Scientist: A loop tryptophan stands out at this site on an avidin family protein from Algimonas. The binder is an 80-residue minibinder.

Target: MRKLVLMATILAGCQTVSANTASAHDLDGLWVNETGSAVELSVKDDGSLTGHYRTELGKPDADSQFALTGWAQGDVVAFSVSFTDYGSITSWSGQLAQDDQGDFIRTLWQHTRDIAEEDEVEDLWRSITAGAATFRRADASVIPHTPEPSLEPQR

Starting binder: DEDELFAVIWTVIPDKEAKSVQLKLTNSKGHSATYHAVDKTYDEDGLPVYNFLNVQMTLRQLRNIKEIIVYVDGKEHKIK

Predicted starting complex, target first:
């Protein structure tokens, strides 16, 4: 024999739930991945995202910083960089989260490069590469310069 | 048909945990692409399995891959 226990919960009264959630972990600021590449992110009130990408393998001059644009919605983010002089684009899709070491953005990325028209029949298979990157908060004074080919534009 | 497009699925199973696993494919003309692992799972024996997004290739393009190199934490392992 089963006994059915019916419980009625009455939400009575005025409970104000404060949504003071900087619970959206702040995506603004400088973030560095495990290979030393960095993104500086700025999220606007409408959820649009702008900033800059720095390759660890770039020279510190004009080749080291690229504009990025994208979107953020709560803890999820997507952004892209056009490497115009190299004919390539990288896009990241990610999730802000926390672990014992603090905040991180877990991302998957895809890098698309231009294949010369005369080579497209033979080479289109290599136009898109992909990988993962984890970004952690950083201070601009500690960005490393470590050579790494992971997100470098390839020709 | 050799011009039919396939999703080619690559996996790498090293002997140990790694911080990075990369797969470099090179065709007979010396043209290459390097893919990075996107996910890690474990097999029945507890060995790490590193998964890649599939690569869209025709059978002709796949047959024309002449060199396959795996990098585990930057260390080169030539497969083919």
């Amino acid at each position: 024999m089963r006994k059915l226990v019916l419980m009625a919960t009455i939400l009575a009264g005025c409970q104000t739930v404060s949504a003071n959630t900087a619970s959206a972990h702040d995506l603004d600021g400088l973030w560095v991945n495990e290979t030393g590449s960095a993104v500086e992110l700025s999220v606007k009130d409408d959820g649009s995202l702008t900033g800059h990408y720095r390759t660890e393998l770039g020279k510190p001059d004009a080749d080291s910083q690229f504009a990025l644009t994208g979107w953020a919605q709560g803890d999820v983010v997507a952004f892209s960089v056009s490497f115009t002089d190299y004919g390539s684009i990288t896009s990241w899709s990610g999730q802000l989260a926390q672990d014992d070491q603090g905040d991180f953005i877990r991302t998957l990325w895809q890098h698309t490069r231009d294949i010369a028209e005369e080579d497209e029949v033979e080479d289109l298979w290599r136009s898109i590469t992909a990988g993962a990157a984890t970004f952690r908060r950083a201070d601009a004074s500690v960005i490393p310069h470590t050579p790494e080919p992971s997100l470098e534009p390839q020709r | 048909d050799e011009d039919e497009l396939f999703a080619v699925i690559w996996t790498v199973i090293p002997d140990k945990e790694a911080k990075s696993v990369q797969l470099k494919l090179t065709n007979s003309k010396g043209h290459s692409a390097t893919y990075h692992a996107v996910d890690k799972t474990y097999d029945e024996d507890g060995l790490p399995v590193y998964n890649f997004l599939n690569v869209q290739m025709t059978l002709r393009q796949l047959r024309n891959i002449k060199e396959i190199i795996v990098y585990v934490d930057g260390k080169e392992h030539k497969i083919k």

How do they meet?

Colleague: Every structure and outcome here is computed, and none is measured. The binder's Leu25, Ala33, Met57, Gln61 and Ile65 gather around that tryptophan, Trp125, while its third strand pairs with the target backbone at Ala130.

Scientist: What does the substitution A33V do?

Colleague: It gives a poorer predicted binder. Ala33, on the third strand, rests against the target's Trp125 and Arg126. With valine, no reliable binding arrangement emerges, suggesting little room for a branched side chain.

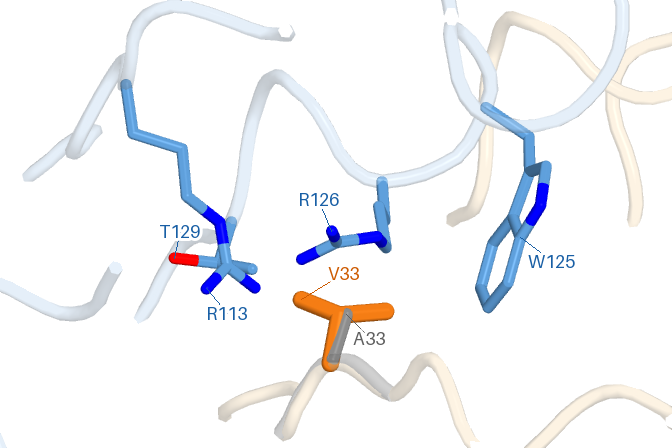
A33V overlaid on the parent pose, with the old side chain gray, the new one orange, and target Arg113, Trp125, Arg126 and Thr129 blue. In every panel, a dashed line is a polar contact in that particular model; the discussion ignores those that don't recur across predictions.

Scientist: And H31Q?

Colleague: That is computed to be unfavorable. His31, on the same strand, hydrogen-bonds to target Asp123 and lies against Arg126. The variant's placement is uncertain. Glutamine can hydrogen-bond too, so the flat ring may matter.

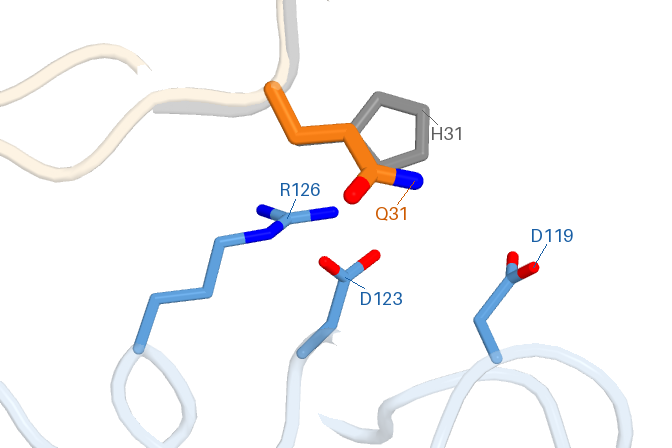
H31Q on the parent pose, with target Asp119, Asp123 and Arg126.

Scientist: What about H31K with V38Q?

Colleague: The pair makes a poorer predicted binder, without a dependable pose. Lysine removes the ring beside target Asp123, while glutamine puts a polar group where Val38, on the fourth strand, meets target Leu108, Ala130 and Gly131. Either could be responsible.

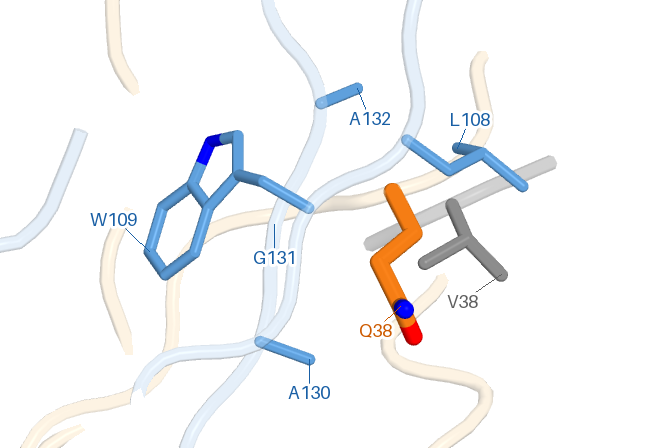
V38Q with target Leu108, Ala130 and Gly131.

Scientist: How does L25K fare?

Colleague: It is computed to be unfavorable. Leu25, on the second strand, offers a hydrophobic surface to target Trp125. The variant has no clear docking position, perhaps because burying a charge there is costly.

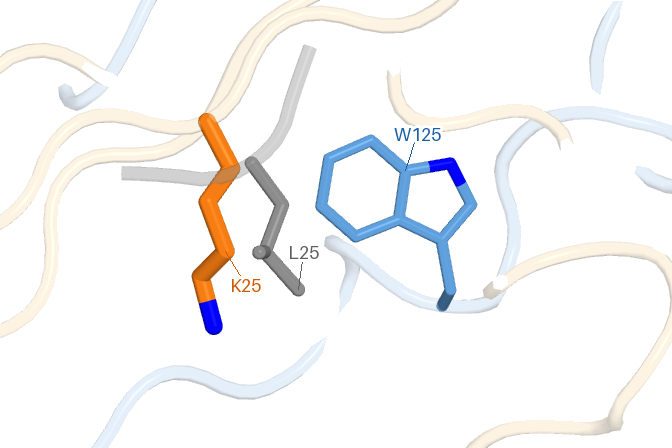
L25K with target Trp125.

Scientist: And L53H together with I65L?

Colleague: This variant is a poorer predicted binder, with no settled placement. Leu53, on the fifth strand, only grazes target Ala130, and the loop residue Ile65 leans on Trp125. Added polarity at one or altered branching at the other might spoil the fit.

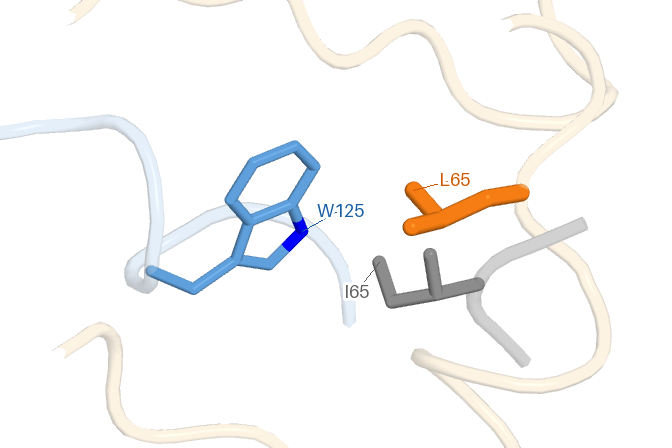
I65L with target Trp125.

Scientist: What happens with S32N and L53K?

Colleague: They are computed to be strongly unfavorable, leaving the complex unresolved. Ser32, on the third strand, has backbone hydrogen bonds with target Arg113 and Arg126. Asparagine might disturb that strand, or lysine might sit badly near target Ala130.

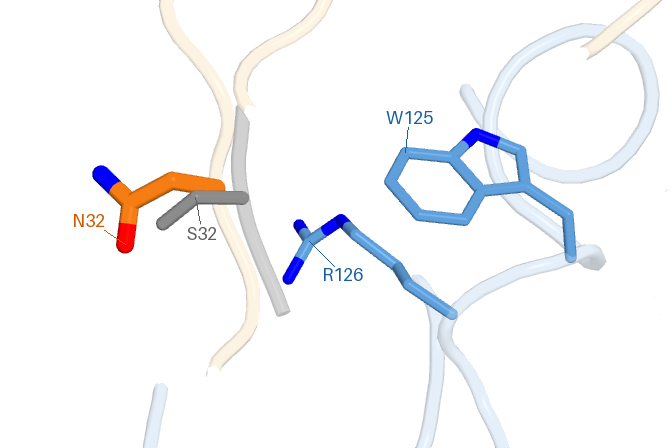
S32N on the parent pose, with target Trp125 and Arg126.

Scientist: What about Q56N and K66R?

Colleague: They are computed to be about neutral. The loop residue Gln56 only brushes target Trp125, whereas asparagine hydrogen-bonds to Ser127 and the Leu124 backbone. Position 66, on the sixth strand, has no lasting contact either way. Binder Lys29 also gains a salt bridge to target Glu122, yet these additions bring no predicted advantage. The starting design remains the parent sequence.

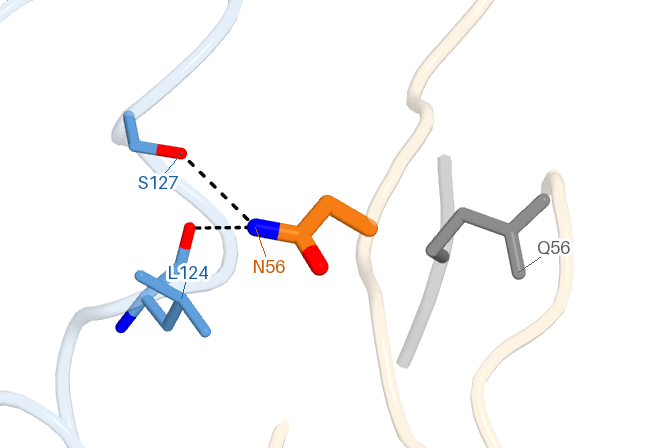
Q56N with target Leu124 and Ser127.

Scientist: And V38I with Q61N?

Colleague: That is a better predicted binder and becomes the parent sequence. Ile38 stays against target Ala130 and Gly131 but leaves Leu108. On the first helix, the shorter Asn61 still touches target Trp125, while its hydrogen bond moves from the backbone of Val121 to that of Glu122. The binder shifts and may seat more comfortably, though neither substitution can be credited alone.

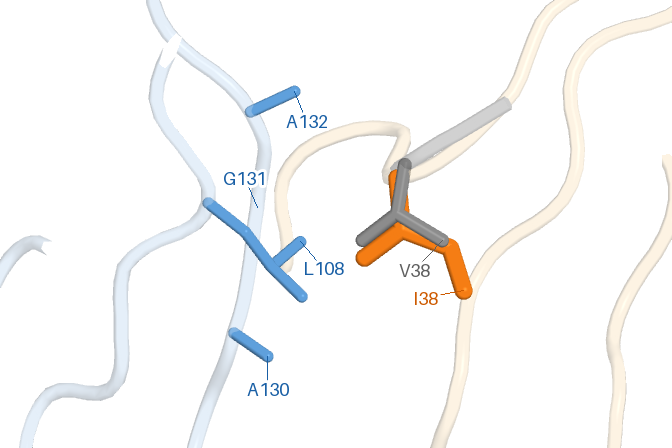
V38I with target Leu108, Ala130, Gly131 and Ala132.

Scientist: How do K29H and A37Y compare with that?

Colleague: These loop substitutions are computed to be unfavorable. His29 still touches target Glu122 but lacks the salt bridge that lysine makes in the parent sequence. Tyr37 keeps alanine's backbone bond to target Ala132. The binder moves, losing backbone bonds from Ser32 to target Arg113 and from His36 to target Ala130, which may contribute.

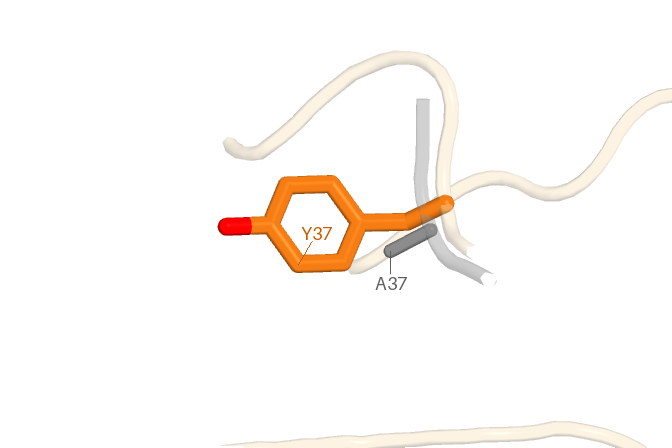
A37Y, with the parent binder overlaid on the new pose and no target residue near enough to draw.

Scientist: What do Q22F and Y35I give?

Colleague: A much poorer predicted binder that cannot be placed reliably. Gln22, on the second strand, hydrogen-bonds to target Glu148. Tyr35, on the third, bonds to the target's Trp125 backbone and contacts Thr129. Neither new side chain can hydrogen-bond, a plausible cause.

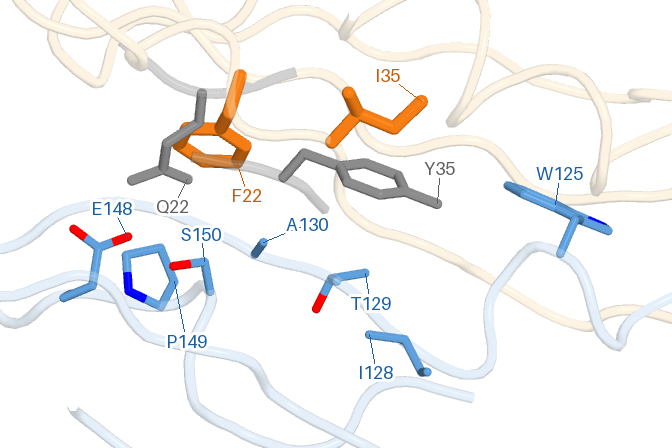
Y35I and Q22F on the parent pose, with target Trp125, Thr129 and Glu148.

Scientist: And N27I with Q56F?

Colleague: They are computed to be very unfavorable, with no convincing pose. In the parent sequence, Asn27 on the second strand hydrogen-bonds to target Asp123 and touches Trp125, while Gln56 bonds to target Ser127 and touches Ile128. Hydrophobic replacements may leave those polar partners unsatisfied.

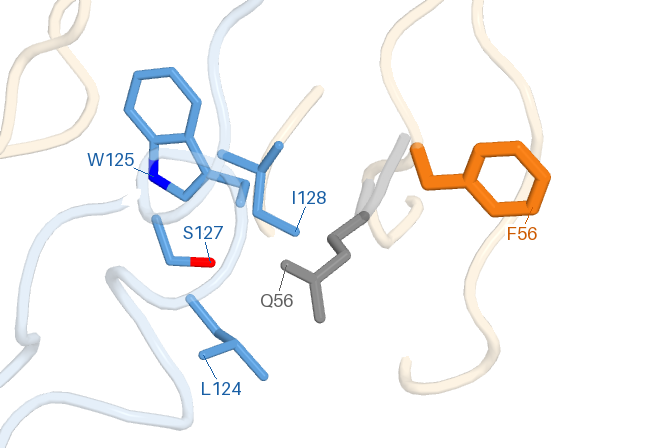
Q56F on the parent pose, with target Leu124, Trp125, Ser127 and Ile128.

Scientist: What if N27I comes with K19H?

Colleague: That too is a far poorer predicted binder of uncertain placement. The loop residue Lys19 hardly reaches target Glu34, so suspicion falls on losing Asn27's bond to target Asp123, although N27I never appears alone.

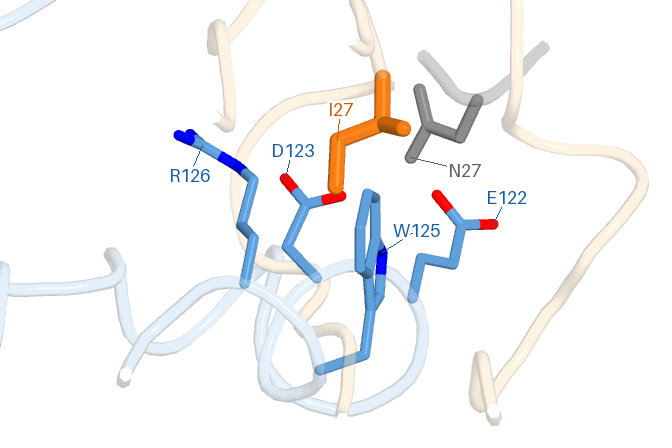
N27I on the parent pose, with target Glu122, Asp123, Trp125 and Arg126.

Scientist: How about A33Y and H36Q?

Colleague: The combination is computed to be strongly unfavorable, and no clear complex forms. Tyrosine probably crowds target Trp125 and Arg126, consistent with A33V. On the same strand, His36 contacts target Trp109 and Glu148 and hydrogen-bonds to Ser150 and the Ala130 backbone, so replacing it may also cost.

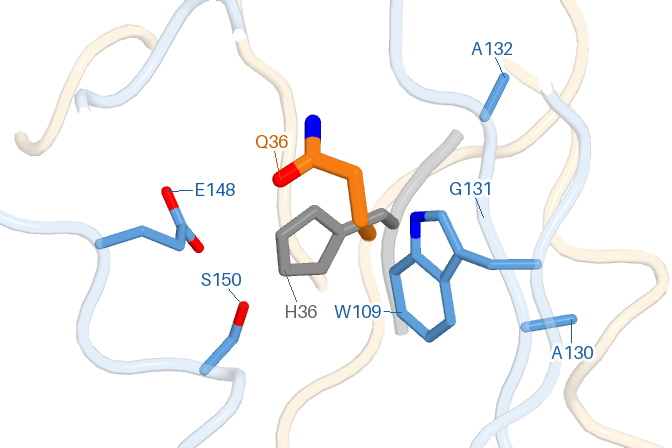
H36Q on the parent pose, with target Trp109, Ala130, Glu148 and Ser150.

Scientist: And I38H with R60V?

Colleague: This is a much poorer predicted binder, lacking a trustworthy pose. Arg60, on the first helix, has no persistent target contact. The likelier culprit is a polar ring replacing Ile38 against target Ala130 and Gly131, though valine could also weaken the helix.

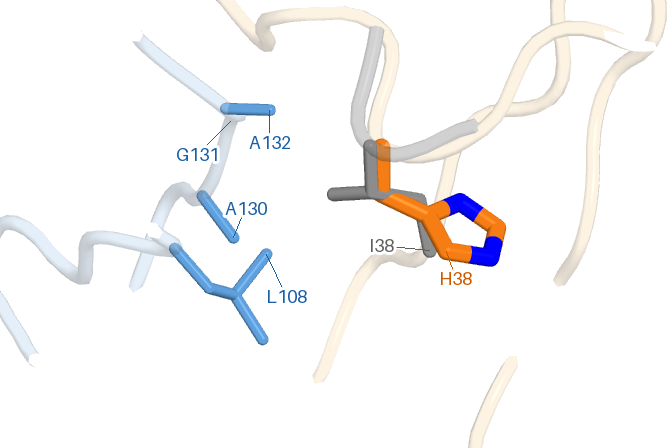
I38H on the parent pose, with target Leu108, Ala130, Gly131 and Ala132.

Scientist: What about A37M and I38L?

Colleague: They are computed to be unfavorable, and the docking becomes uncertain. Ala37 bonds to target Ala132 through its backbone, which methionine could also do. Its bulk may interfere, or leucine may fit target Ala130 and Gly131 less well than a beta-branched residue.

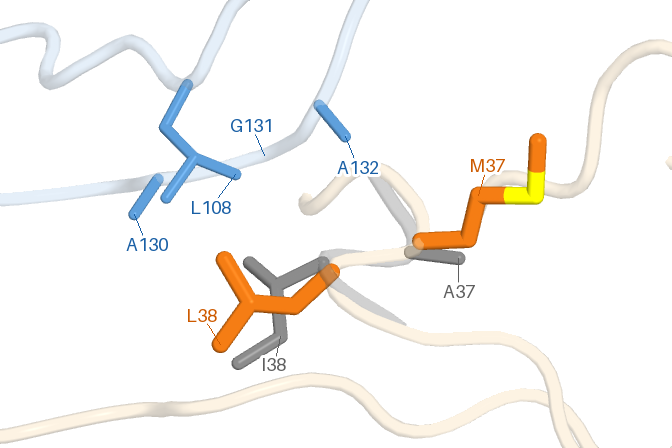
I38L and A37M with target Leu108, Ala130, Gly131 and Ala132.

Scientist: And I38K alone?

Colleague: It makes a far poorer predicted binder, with no dependable placement. Here position 38 is isolated. Target Ala130 and Gly131 offer no countercharge and seem to prefer a nonpolar partner, consistent with the glutamine and histidine variants.

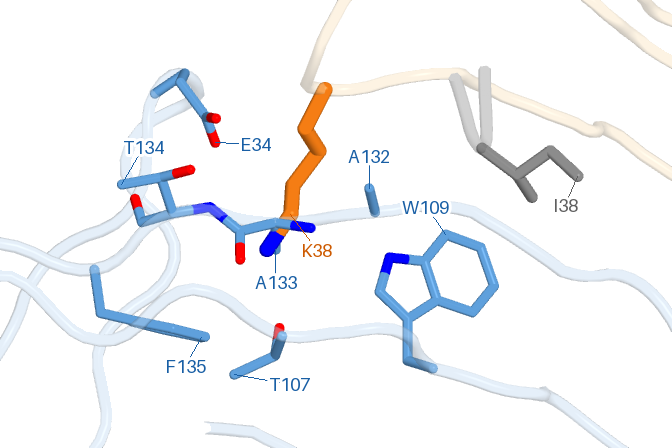
I38K on the parent pose, with target residues including Glu34, Trp109 and Ala132.

Scientist: What does Y35N do?

Colleague: It gives a far better predicted binder, which becomes the parent sequence. Asn35 keeps the contact with target Thr129 but hydrogen-bonds to the backbone of Ala130 instead of Trp125. A short amide may secure the paired strands better than a long aromatic side chain. Isoleucine, in the earlier double variant, cannot supply that bond.

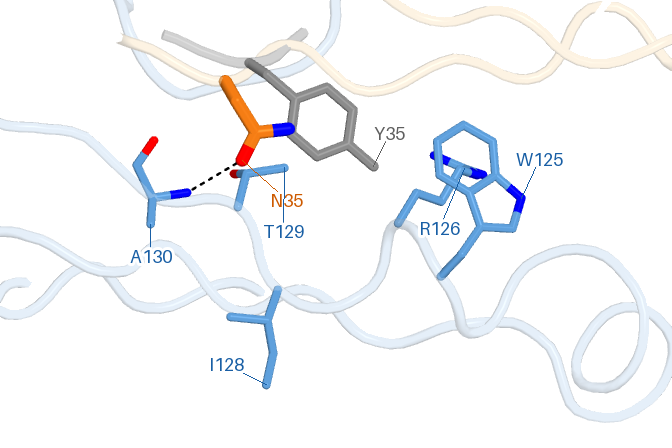
Y35N with target Trp125, Thr129 and Ala130.

Scientist: And L5P with I13V?

Colleague: They are computed to be favorable, and both are kept. Neither loop position has a sustained target contact before or after, so the contacts do not explain the gain.

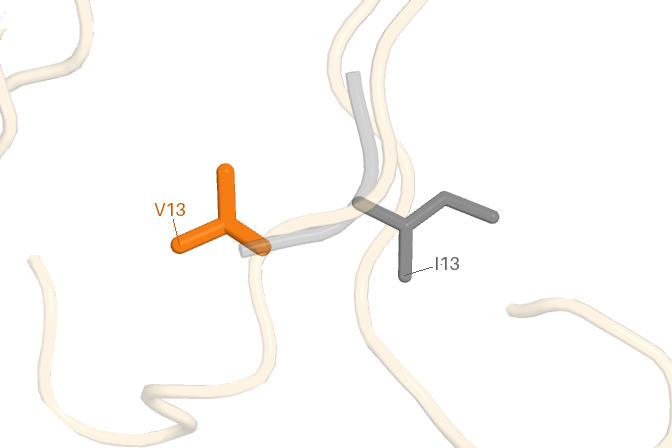
I13V, with no target residue near enough to draw.

Scientist: Which design is best overall?

Colleague: The one carrying L5P, I13V, Y35N, V38I and Q61N. It is a far better predicted binder than the start, with a confidently modelled interface.

Its sequence: DEDEPFAVIWTVVPDKEAKSVQLKLTNSKGHSATNHAIDKTYDEDGLPVYNFLNVQMTLRNLRNIKEIIVYVDGKEHKIK

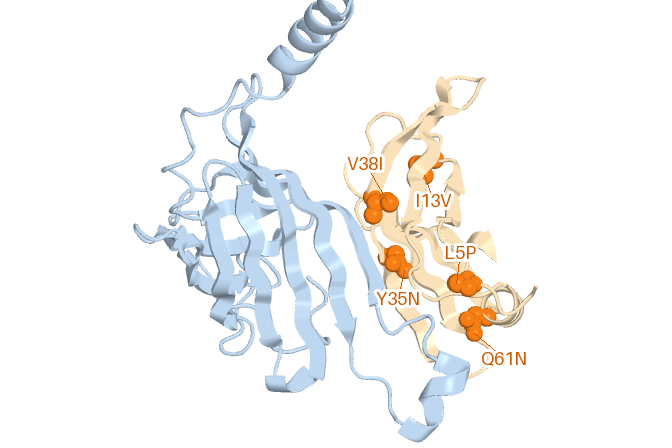
The final complex, with the target pale blue, the binder pale orange and the side chains changed from the start as orange spheres.

Scientist: So what does this target want from a binder?

Colleague: The predictions favor a largely hydrophobic cradle for target Trp125, built from Leu25, Met57, Ile65 and a small Ala33, with Asn27 and Asn61 alongside. They favor polar partners nearby: His31 for target Asp123, Lys29 for target Glu122, and an amide at 56 for target Ser127. Along the target's strand, they favor backbone pairing through binder His36 and Ala37, a short hydrogen-bonding Asn35, and a nonpolar, beta-branched residue at 38.

The clearest things to avoid are lysine at 25 or 38, extra bulk at 33, and losing the ring at 31. Hydrophobic replacements at 27, 35 and 56 also look unfavorable, though that evidence comes only from paired substitutions.